The target was the flagellar protein FlgN from a Candidatus Fermentithermobacillaceae bacterium.

Target sequence: MTEKTLSFLLREIGSAIDRLIELAEQKTEVIVSGDVTGLNEIVAKEDDVSRSLAALEEERTRLAGPKAEASPEIETLRNSLREKAEKMRVLNERNQELLRQGLKLVEFELKLLMPQPSYKGAPAQGPVLFDHKV

Starting antibody Fv, numbered sequentially along each chain: VH: EVHLVESGGALVKPGGSLKLSCAASGFLLFPYDMSWVRQTPDKRLEWVATIADFGDDTYYPDSVKGQFTISRDNAKNTLYLQMSSLKSEDTAMYYCSIQNGYPMAYWGQGTSVTVSS VL: DVLMTQTPLSLPVSLGDQASISCKSSQSLLDDGGNNGLEWYLQKPGQSPKLLVYKVSNRASGVPDRFSGSGSGTDFTLKISRVEAEDLGTYYCFQSVDFLSAFGGGTKLEIK

Backbone model:
């Protein structure tokens, strides 16, 4: 029961990270195109998925204990999560750099303030798992 | 950008206790090994604790075994160091870091602990 | 525990000099896969340590190619082919065999 339940939670965590990866890829497109409304929508979805991920991780931690015998299946799932987390980290760094470049362009032109409700004034309040500051 | 912020450092008397925190942002902590490293006033770096990814195992050098306890709360993306029975030789700057893994090593700015009467 | 010994403790240089720092371990750092888990870190004044080299000879992202690491088993070397002002600070070697980590004592690279 414990290993079956742990395997299920690890798969659910993997699915949540896959969703975050998909959102990060969509985020690249809206940053490049300057779609502020689309960016705000993606950030809201990221917040929802991040809360779900935190709940899954909390449940996984309750099941965790000193483990002398992680099955090959559990270790395979853990390796998959490591790969997904690294991919997510790389995508987030890329998106942060793109946002930084976009903000420099806007400041240089000194024209219109771009509306970014969640990011107004740079110090946006984001989920603990992701840095929304530029 | 990956960012680690330590907090909880203070001036404490010998025999006292203190809990340090390290908040992470910009990445998911749970698939990475995390460590506490201290830098003493003479600038030596000393490893003091590691917690394996997913929180399964903890490791300590003999010098602090039984005195320090490393833990993590992955849902809050936070690492902790519980210190007890503090001695003057525990005076140091305490850093959290990601070590022993992929080619990324992130260090926080450190939090200062002083043990003095 | 594995003891890591760095030499020299202080290395005064002129800009443009070659510098060489030695790190010796009390035990072999080869793992079962034939890899040495030796890393080099630089701490500049007022900053946290930063990774320079991992697995003996692999430079971390953004580290200039004037830094090179070499060695195997118990004897390791970091070389800087042409020291620049931004290279000044304290260098530490580090190993983490089976989660049992240790730093060297440090080498301060400073201007003559």
């Amino acid at each position: 029961m414990t290993e079956k339940t742990l395997s299920f939670l690890l798969r659910e965590i993997g699915s949540a990270i896959d969703r975050l990866i998909e959102l990060a890829e969509q985020k690249t497109e809206v940053i490049v195109s300057g779609d502020v409304t689309g960016l705000n929508e993606i950030v809201a979805k990221e917040d929802d998925v991040s809360r779900s991920l935190a709940a899954l991780e909390e449940e996984r931690t309750r099941l965790a204990g000193p483990k002398a015998e992680a099955s090959p299946e559990i270790e395979t799932l853990r390796n998959s999560l490591r790969e997904k987390a690294e991919k997510m980290r790389v995508l987030n760094e890329r998106n942060q750099e793109l946002l930084r470049q976009g903000l420099k362009l806007v400041e240089f032109e000194l024209k219109l303030l771009m509306p970014q409700p969640s990011y107004k004034g740079a110090p946006a309040q984001g989920p603990v798992l992701f840095d929304h500051k530029v | 950008e990956v960012h680690l912020v330590e907090s909880g450092g203070a001036l404490v008397k010998p025999g006292g206790s203190l809990k340090l925190s390290c908040a992470a942002s910009g990445f998911l902590l749970f698939p990475y090994d995390m460590s506490w490293v201290r830098q003493t006033p003479d600038k030596r770096l000393e490893w003091v604790a590691t917690i394996a990814d997913f929180g399964d195992d903890t490791y300590y050098p003999d010098s602090v075994k039984g005195q320090f306890t490393i833990s993590r709360d992955n849902a809050k993306n936070t690492l902790y160091l519980q210190m007890s029975s503090l001695k003057s030789e525990d005076t140091a700057m305490y850093y959290c870091s990601i070590q022993n893994g992929y080619p990324m090593a992130y260090w926080g700015q450190g939090t200062s602990v002083t043990v003095s009467s | 525990d594995v003891l890591m010994t760095q030499t020299p403790l202080s290395l005064p240089v002129s800009l443009g000099d070659q510098a060489s720092i030695s790190c010796k371990s009390s035990q072999s750092l080869l793992d079962d896969g034939g890899n040495n888990g030796l890393e080099w870190y630089l701490q500049k004044p007022g900053q946290s340590p930063k990774l320079l080299v991992y697995k003996v000879s692999n430079r971390a992202s953004g580290v200039p190619d004037r830094f090179s690491g070499s060695g195997s088993g118990t004897d390791f070397t970091l070389k800087i082919s042409r020291v620049e002002a931004e290279d000044l600070g304290t260098y530490y070697c580090f190993q983490s065999v089976d989660f049992l980590s240790a730093f060297g004592g440090g080498t301060k690279l400073e201007i003559k």

Every structure and binding effect here, however plausible, was computed rather than measured.

Step 1 made the heavy-chain replacements L28A and Y32F in CDR-H1. Leu28 had rested against target Ile17 and Leu53, and Tyr32 had hydrogen-bonded to target Glu86. Due to this pair, the predicted interaction was undermined, and the starting design remained the current lead. The variant could not be placed reliably on the target. Losing either the leucine's hydrophobic reach or the tyrosine's hydroxyl could have been responsible.

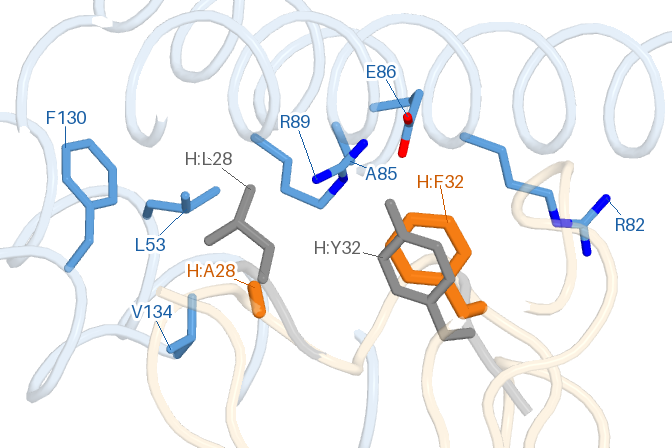
Heavy-chain L28A and Y32F with target Leu53, Ala85 and Glu86; old side chains are gray, new ones orange and target residues blue. Here and below, any dashes link polar atoms that lie close in one sampled model; the text counts only contacts that most of the models share.

Step 2 combined heavy-chain G26A, P31V and G55S. Gly26 had grazed target Asn92, Pro31 had lain against target Arg82 and Ala85, and Gly55 had no lasting contact. The effect on predicted binding was strongly favorable, and all three were carried forward. Ala26 brushed target Arg89, Val31 stayed against Arg82, and Ser55 skimmed Ala64 and Gly65.

The pose shifted, bringing heavy-chain Phe27 onto target Ile17, Leu20 and Leu53. Meanwhile heavy-chain Leu28 left target Leu53, Phe30 left Ile17, and Tyr32 lost its bond to Glu86. Burial of the Phe27 ring may have outweighed those losses, but no single replacement could be credited.

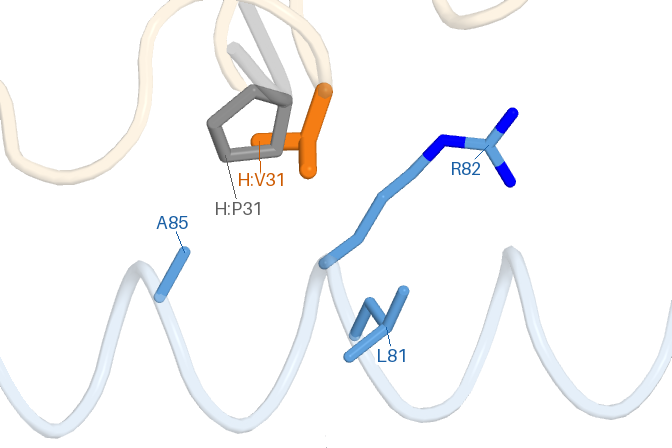
Heavy-chain P31V with target Leu81, Arg82 and Ala85.

Step 3 paired heavy-chain L28V and P103G. Leu28 had contacted target Ile17, while Pro103 in CDR-H3 had no steady contact. Through these replacements, the modelled affinity fell sharply, and the current lead stood. No dependable binding geometry emerged. Valine shortened a contacting side chain, and glycine may have loosened a loop that proline had restrained.

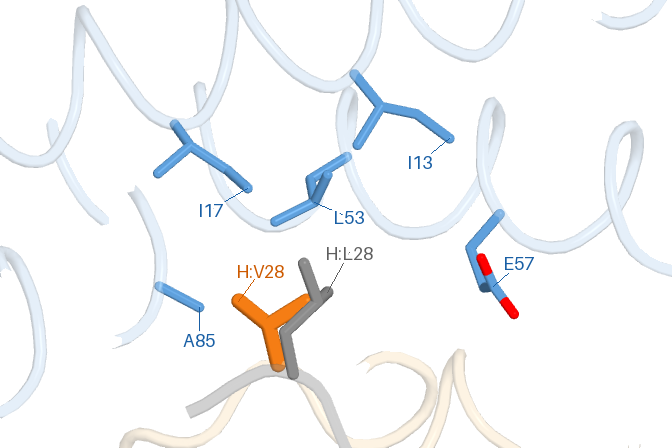
Heavy-chain L28V with target Ile13, Ile17 and Leu53.

Step 4 took heavy-chain L28V alone, at the leucine touching target Ile17. I'd call it a loser for predicted binding, and it was dropped. Val28 still reached Ile17 and heavy-chain Met104 met target Glu86, but Phe27 came away from target Ile17, Leu20 and Leu53. The shorter, β-branched side chain apparently changed how the loop sat. The larger loss in step 3 suggested that P103G had added harm of its own.

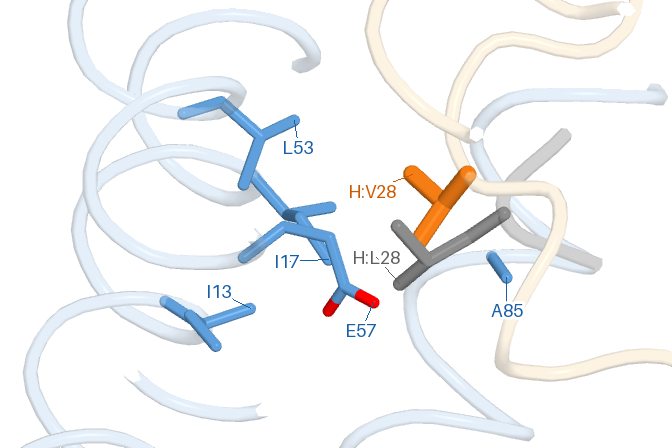
Heavy-chain L28V with target Ile17, Leu53 and Ala85.

Step 5 made heavy-chain A26G and V31I. Ala26 had lightly touched target Arg89, and Val31 had leaned on target Arg82. Due to these replacements, the computed interaction was weakened, so neither was kept. The antibody took a different pose, with Gly26 out of steady contact and Ile31 linked to target Arg89 by a backbone hydrogen bond. Either extra flexibility at 26 or extra bulk at 31 might have unseated the loop.

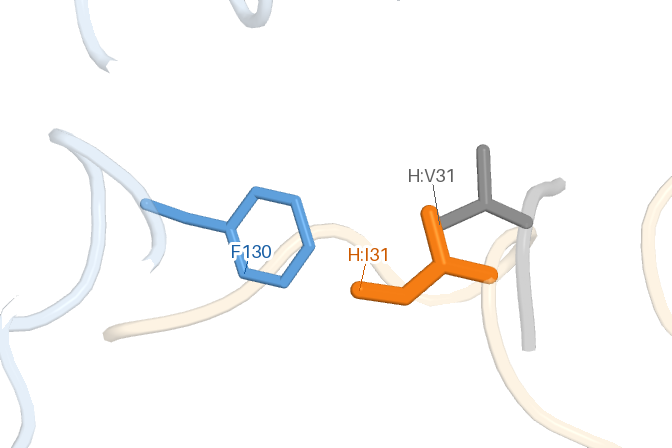
Heavy-chain V31I with target Phe130, the old binder laid onto the new pose.

Step 6 was heavy-chain F27S. Phe27 had nestled among target Ile17, Leu20, Leu53, Ala85 and Met88. The effect on predicted binding was detrimental, and the current lead was retained. Ser27 made no lasting contact. Heavy-chain Leu28 moved against target Leu53 and Ala85, while Phe30 lost target Arg60. A small polar side chain probably could not cover this hydrophobic patch, even with its neighbor's help.

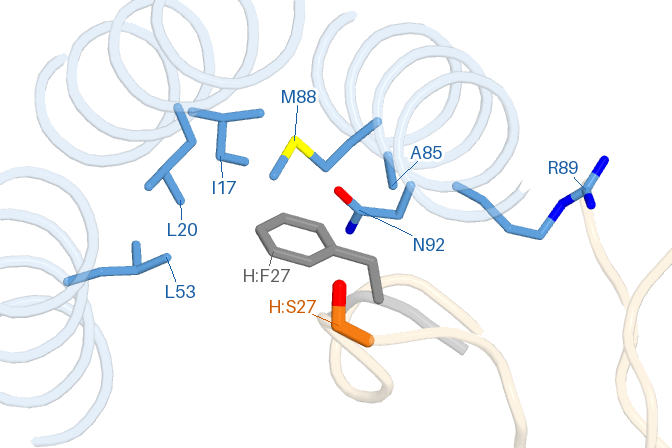
Heavy-chain F27S with target Ile17, Leu20, Leu53, Ala85 and Met88.

Step 7 combined heavy-chain M34T and D56R. Met34 had no steady contact, and Asp56 in CDR-H2 had formed a salt bridge with target Arg60. Through this pair, the predicted affinity rose, and the variant became the current lead. Thr34 also stayed off the target, while Arg56 lay near the like charges of target Arg78 and Arg82, which hardly explained a gain.

The pose shifted again. Heavy-chain Phe27 left target Ile17, Leu20 and Leu53 for Arg89, and heavy-chain Leu28 gained target Leu53 and Met88. That repacking may have helped, though the two replacements could not be separated.

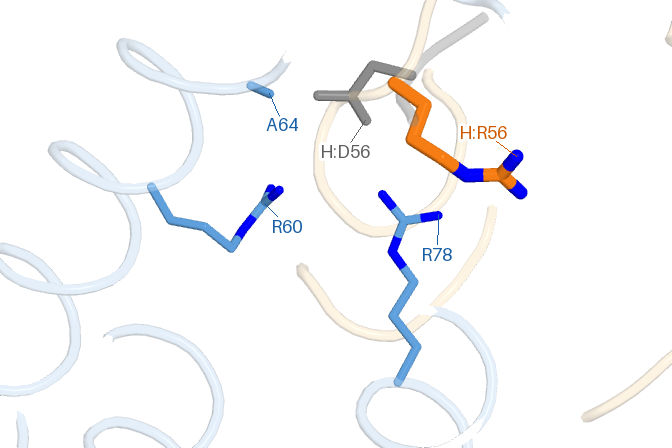
Heavy-chain D56R with target Arg60, Ala64 and Arg78.

Step 8 was light-chain V97L, at a CDR-L3 residue without steady target contact. I'd call it neutral for predicted binding, and it was not adopted. Leu97 likewise stayed clear of the target, so its added bulk presumably had nothing there to meet.

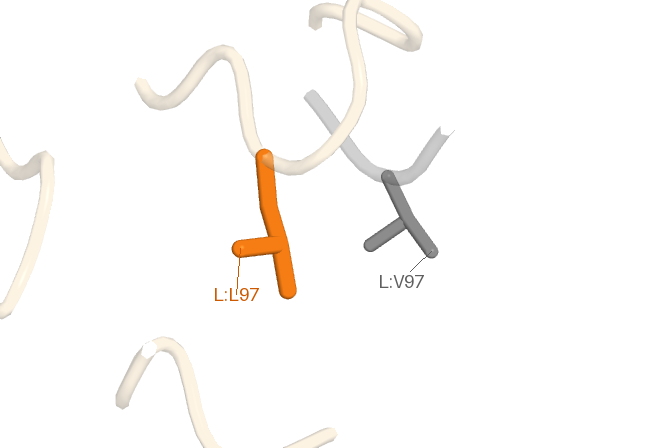
Light-chain V97L, with no target residue close enough to be drawn.

Step 9 was heavy-chain D33S, at an aspartate with no lasting target contact. Due to this replacement, the modelled interaction was reinforced, and it joined the current lead. Ser33 made no steady contact either, but heavy-chain Val31 settled against target Arg82, and Arg56 formed a salt bridge with target Glu58. The benefit therefore looked indirect: removing the charge may have let the neighboring loops seat better.

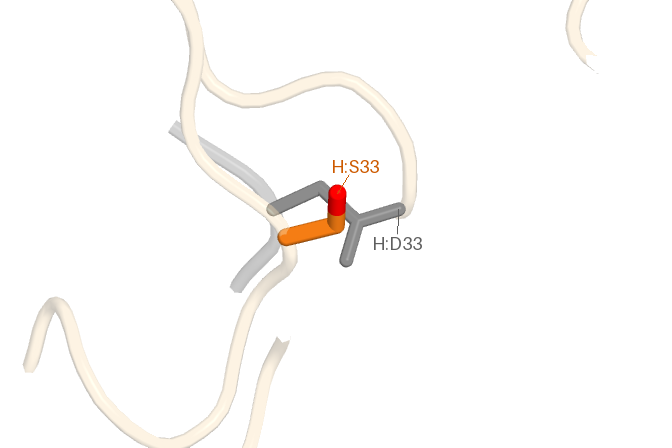
Heavy-chain D33S, with no target residue close enough to be drawn.

Step 10 made heavy-chain F54Y, R56F and D57I. Phe54 had sat among target Leu10, Arg60, Arg78 and Leu81, with a backbone hydrogen bond to Arg60. Arg56 had paired with target Glu58 and touched Thr61, while Asp57 had lain against target Pro66 and Lys67, hydrogen-bonding to the latter's backbone. The effect on predicted binding was severely detrimental, and all three were discarded. The complex had no trustworthy arrangement. Phenylalanine and isoleucine could not supply the polar links, and the tyrosine hydroxyl may have crowded its site.

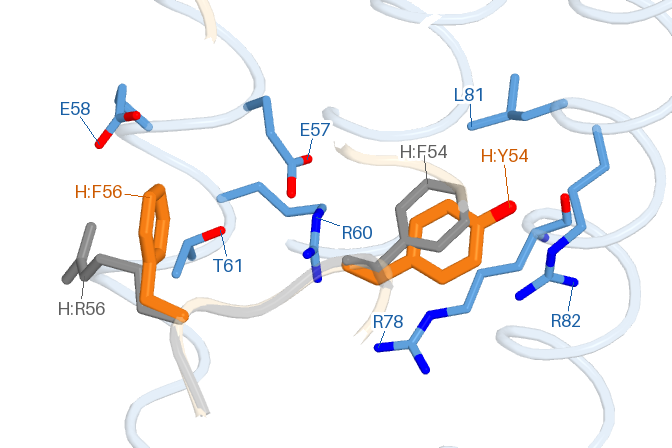
Heavy-chain F54Y and R56F with target Glu58, Arg60, Thr61 and Leu81, the variant laid onto the earlier design's pose.

Step 11 paired heavy-chain L28V with light-chain F99Y. Leu28 had by then spanned target Ile17, Leu53 and Met88, and Phe99 had no steady contact. Through these replacements, the expected affinity fell, leaving the current lead in place. Val28 kept Leu53 and Met88 but lost Ile17, while Tyr99 stayed off the target. Given step 4, the shorter valine was the likelier cause.

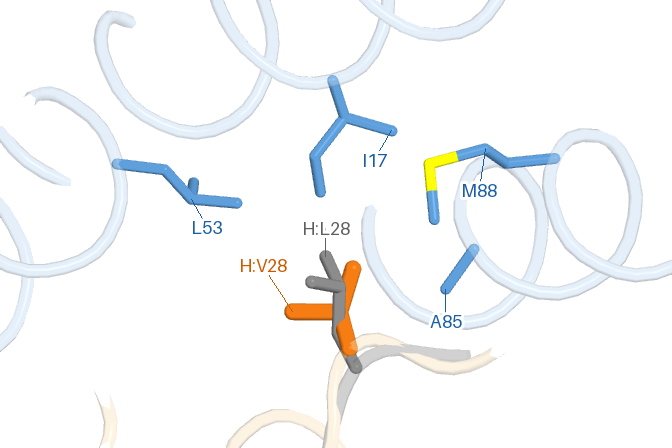
Heavy-chain L28V with target Ile17, Leu53 and Met88.

Step 12 combined heavy-chain F30L, Y32S and D53N. Phe30 had pressed against target Ile13, Leu53 and Glu57, Tyr32 had skimmed target Arg82, Ala85 and Glu86, and Asp53 had formed a salt bridge with target Arg82. I'd call the set a heavy loser for predicted binding, and none of it was kept. The antibody found no convincing placement. Stripping aromatic surface while neutralizing the salt bridge was probably too much, though each replacement's share remained unknown.

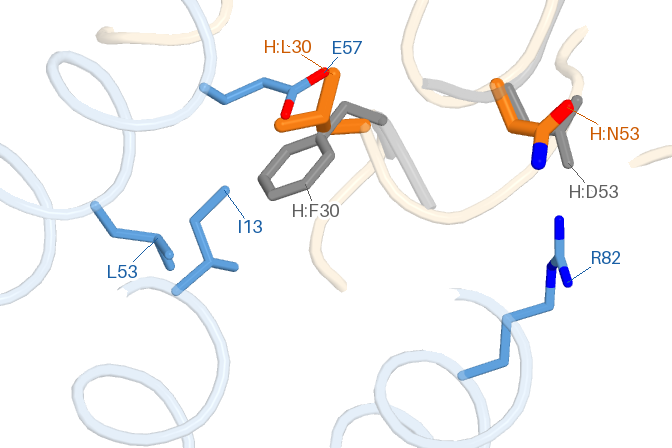
Heavy-chain F30L and D53N with target Ile13, Leu53, Glu57 and Arg82, the variant laid onto the earlier design's pose.

Step 13 was light-chain G33N, at a CDR-L1 glycine without lasting target contact. The predicted interaction was essentially undisturbed, and the current lead stayed. Asn33 also lay outside the interface, which probably explained the tolerance. Heavy-chain Ala26 came against target Arg89 without evident benefit.

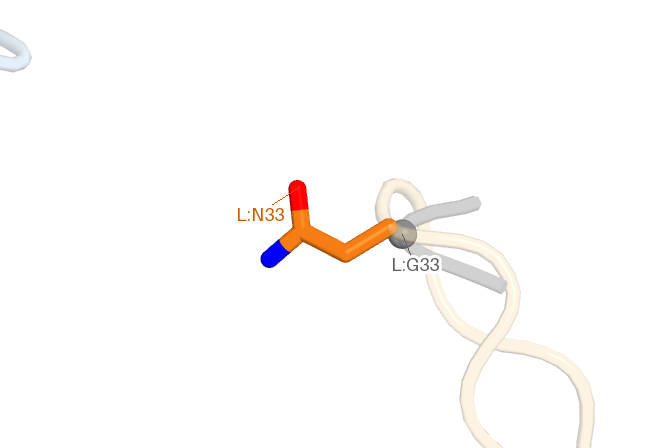
Light-chain G33N, with no target residue close enough to be drawn.

Step 14 paired heavy-chain L28V with light-chain L100P. Leu28 had touched target Ile17, Leu53 and Met88, while Leu100 had no steady contact. The effect on computed binding was strongly detrimental, and the pair was set aside. Val28 retained only Leu53, and Pro100 stayed off the target. Heavy-chain Val31 lost target Arg82, Arg56 its salt bridge with Glu58, and Asn74 its contact with Ala54. The damage exceeded that in step 11, suggesting that proline distorted CDR-L3 and disturbed the adjacent heavy-chain loops.

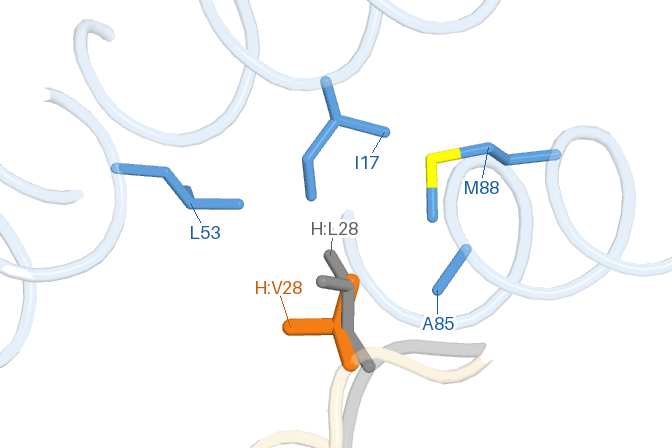
Heavy-chain L28V with target Ile17, Leu53, Ala85 and Met88.

Step 15 made heavy-chain F54E, R56D and D57E. Phe54 had occupied the site lined by target Leu10, Arg60, Arg78 and Leu81, Arg56 had engaged target Glu58 and Thr61, and Asp57 had held target Pro66 and Lys67. Through these replacements, the predicted affinity fell steeply, and the current lead stood. No reliable complex was obtained. Glutamate at 54 probably suited the leucines poorly despite the nearby arginines. Asp56 had been tolerated in earlier designs, but here it gave up the pairing with Glu58.

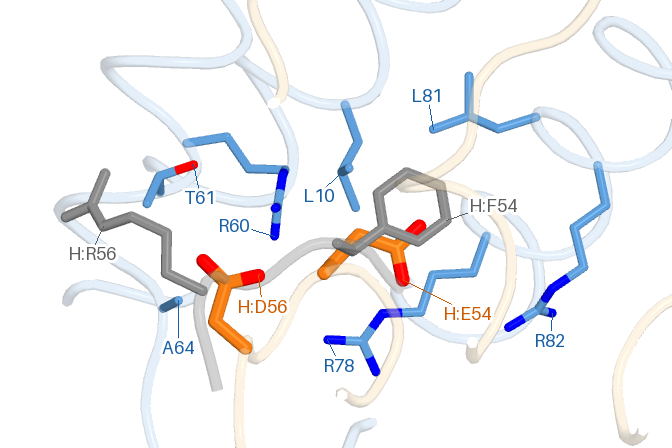
Heavy-chain F54E and R56D with target Leu10, Arg60, Arg78 and Leu81.

Step 16 combined heavy-chain F27S, Y32M and F54L. Phe27 had lain against target Arg89, Tyr32 had brushed target Arg82, Ala85 and Glu86, and Phe54 had contacted target Leu10, Arg60, Arg78 and Leu81. I'd call the set a major loser for predicted binding, and it was rejected. Its placement on the target was unresolved. Losing so much aromatic surface was the likely cause, although only F27S had been tested alone, in an earlier pose.

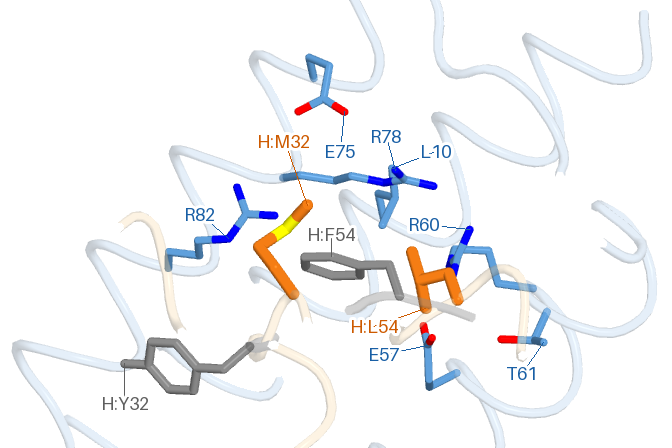
Heavy-chain F54L and Y32M with target Leu10, Arg60, Arg78 and Arg82, the variant laid onto the earlier design's pose.

The best design overall came from step 9 and carried heavy-chain G26A, P31V, D33S, M34T, G55S and D56R. It was predicted to bind far better than the start, with a confidently modelled interface.

Final sequence: VH: EVHLVESGGALVKPGGSLKLSCAASAFLLFVYSTSWVRQTPDKRLEWVATIADFSRDTYYPDSVKGQFTISRDNAKNTLYLQMSSLKSEDTAMYYCSIQNGYPMAYWGQGTSVTVSS VL: DVLMTQTPLSLPVSLGDQASISCKSSQSLLDDGGNNGLEWYLQKPGQSPKLLVYKVSNRASGVPDRFSGSGSGTDFTLKISRVEAEDLGTYYCFQSVDFLSAFGGGTKLEIK

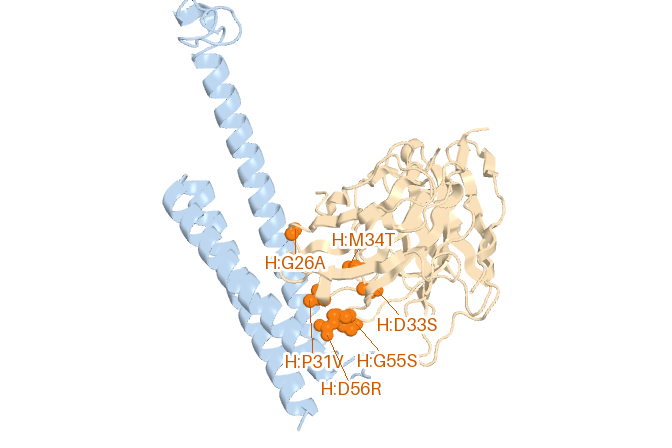
The whole final complex, with the target pale blue, the binder pale orange and the side chains that differ from the start as orange spheres.

The predictions favored an interface carried by CDR-H1 and CDR-H2 on the target's helices. They favored heavy-chain Leu28 across target Ile17, Leu53 and Met88, Phe27 against target Arg89, and small, uncharged Ser33, each supported by a single replacement. Evidence from combined replacements favored heavy-chain Phe30 against target Ile13 and Leu53, Val31 against Arg82, and Phe54 between Leu10, Leu81 and the neighboring arginines.

Around that hydrophobic core, the favored design matched heavy-chain Asp53 to target Arg82, Arg56 to Glu58, and Asp57 to the Lys67 backbone. The heavy-chain framework added hydrogen bonds from His3 to target Gln96 and from Asn74 to target Glu58. Light-chain replacements offered no predicted gain. The predictions argued against shortening heavy-chain Leu28, stripping the aromatic rings, or making the CDR-H2 tip wholly hydrophobic or acidic, and more tentatively against removing proline at heavy-chain 103 or introducing it at light-chain 100.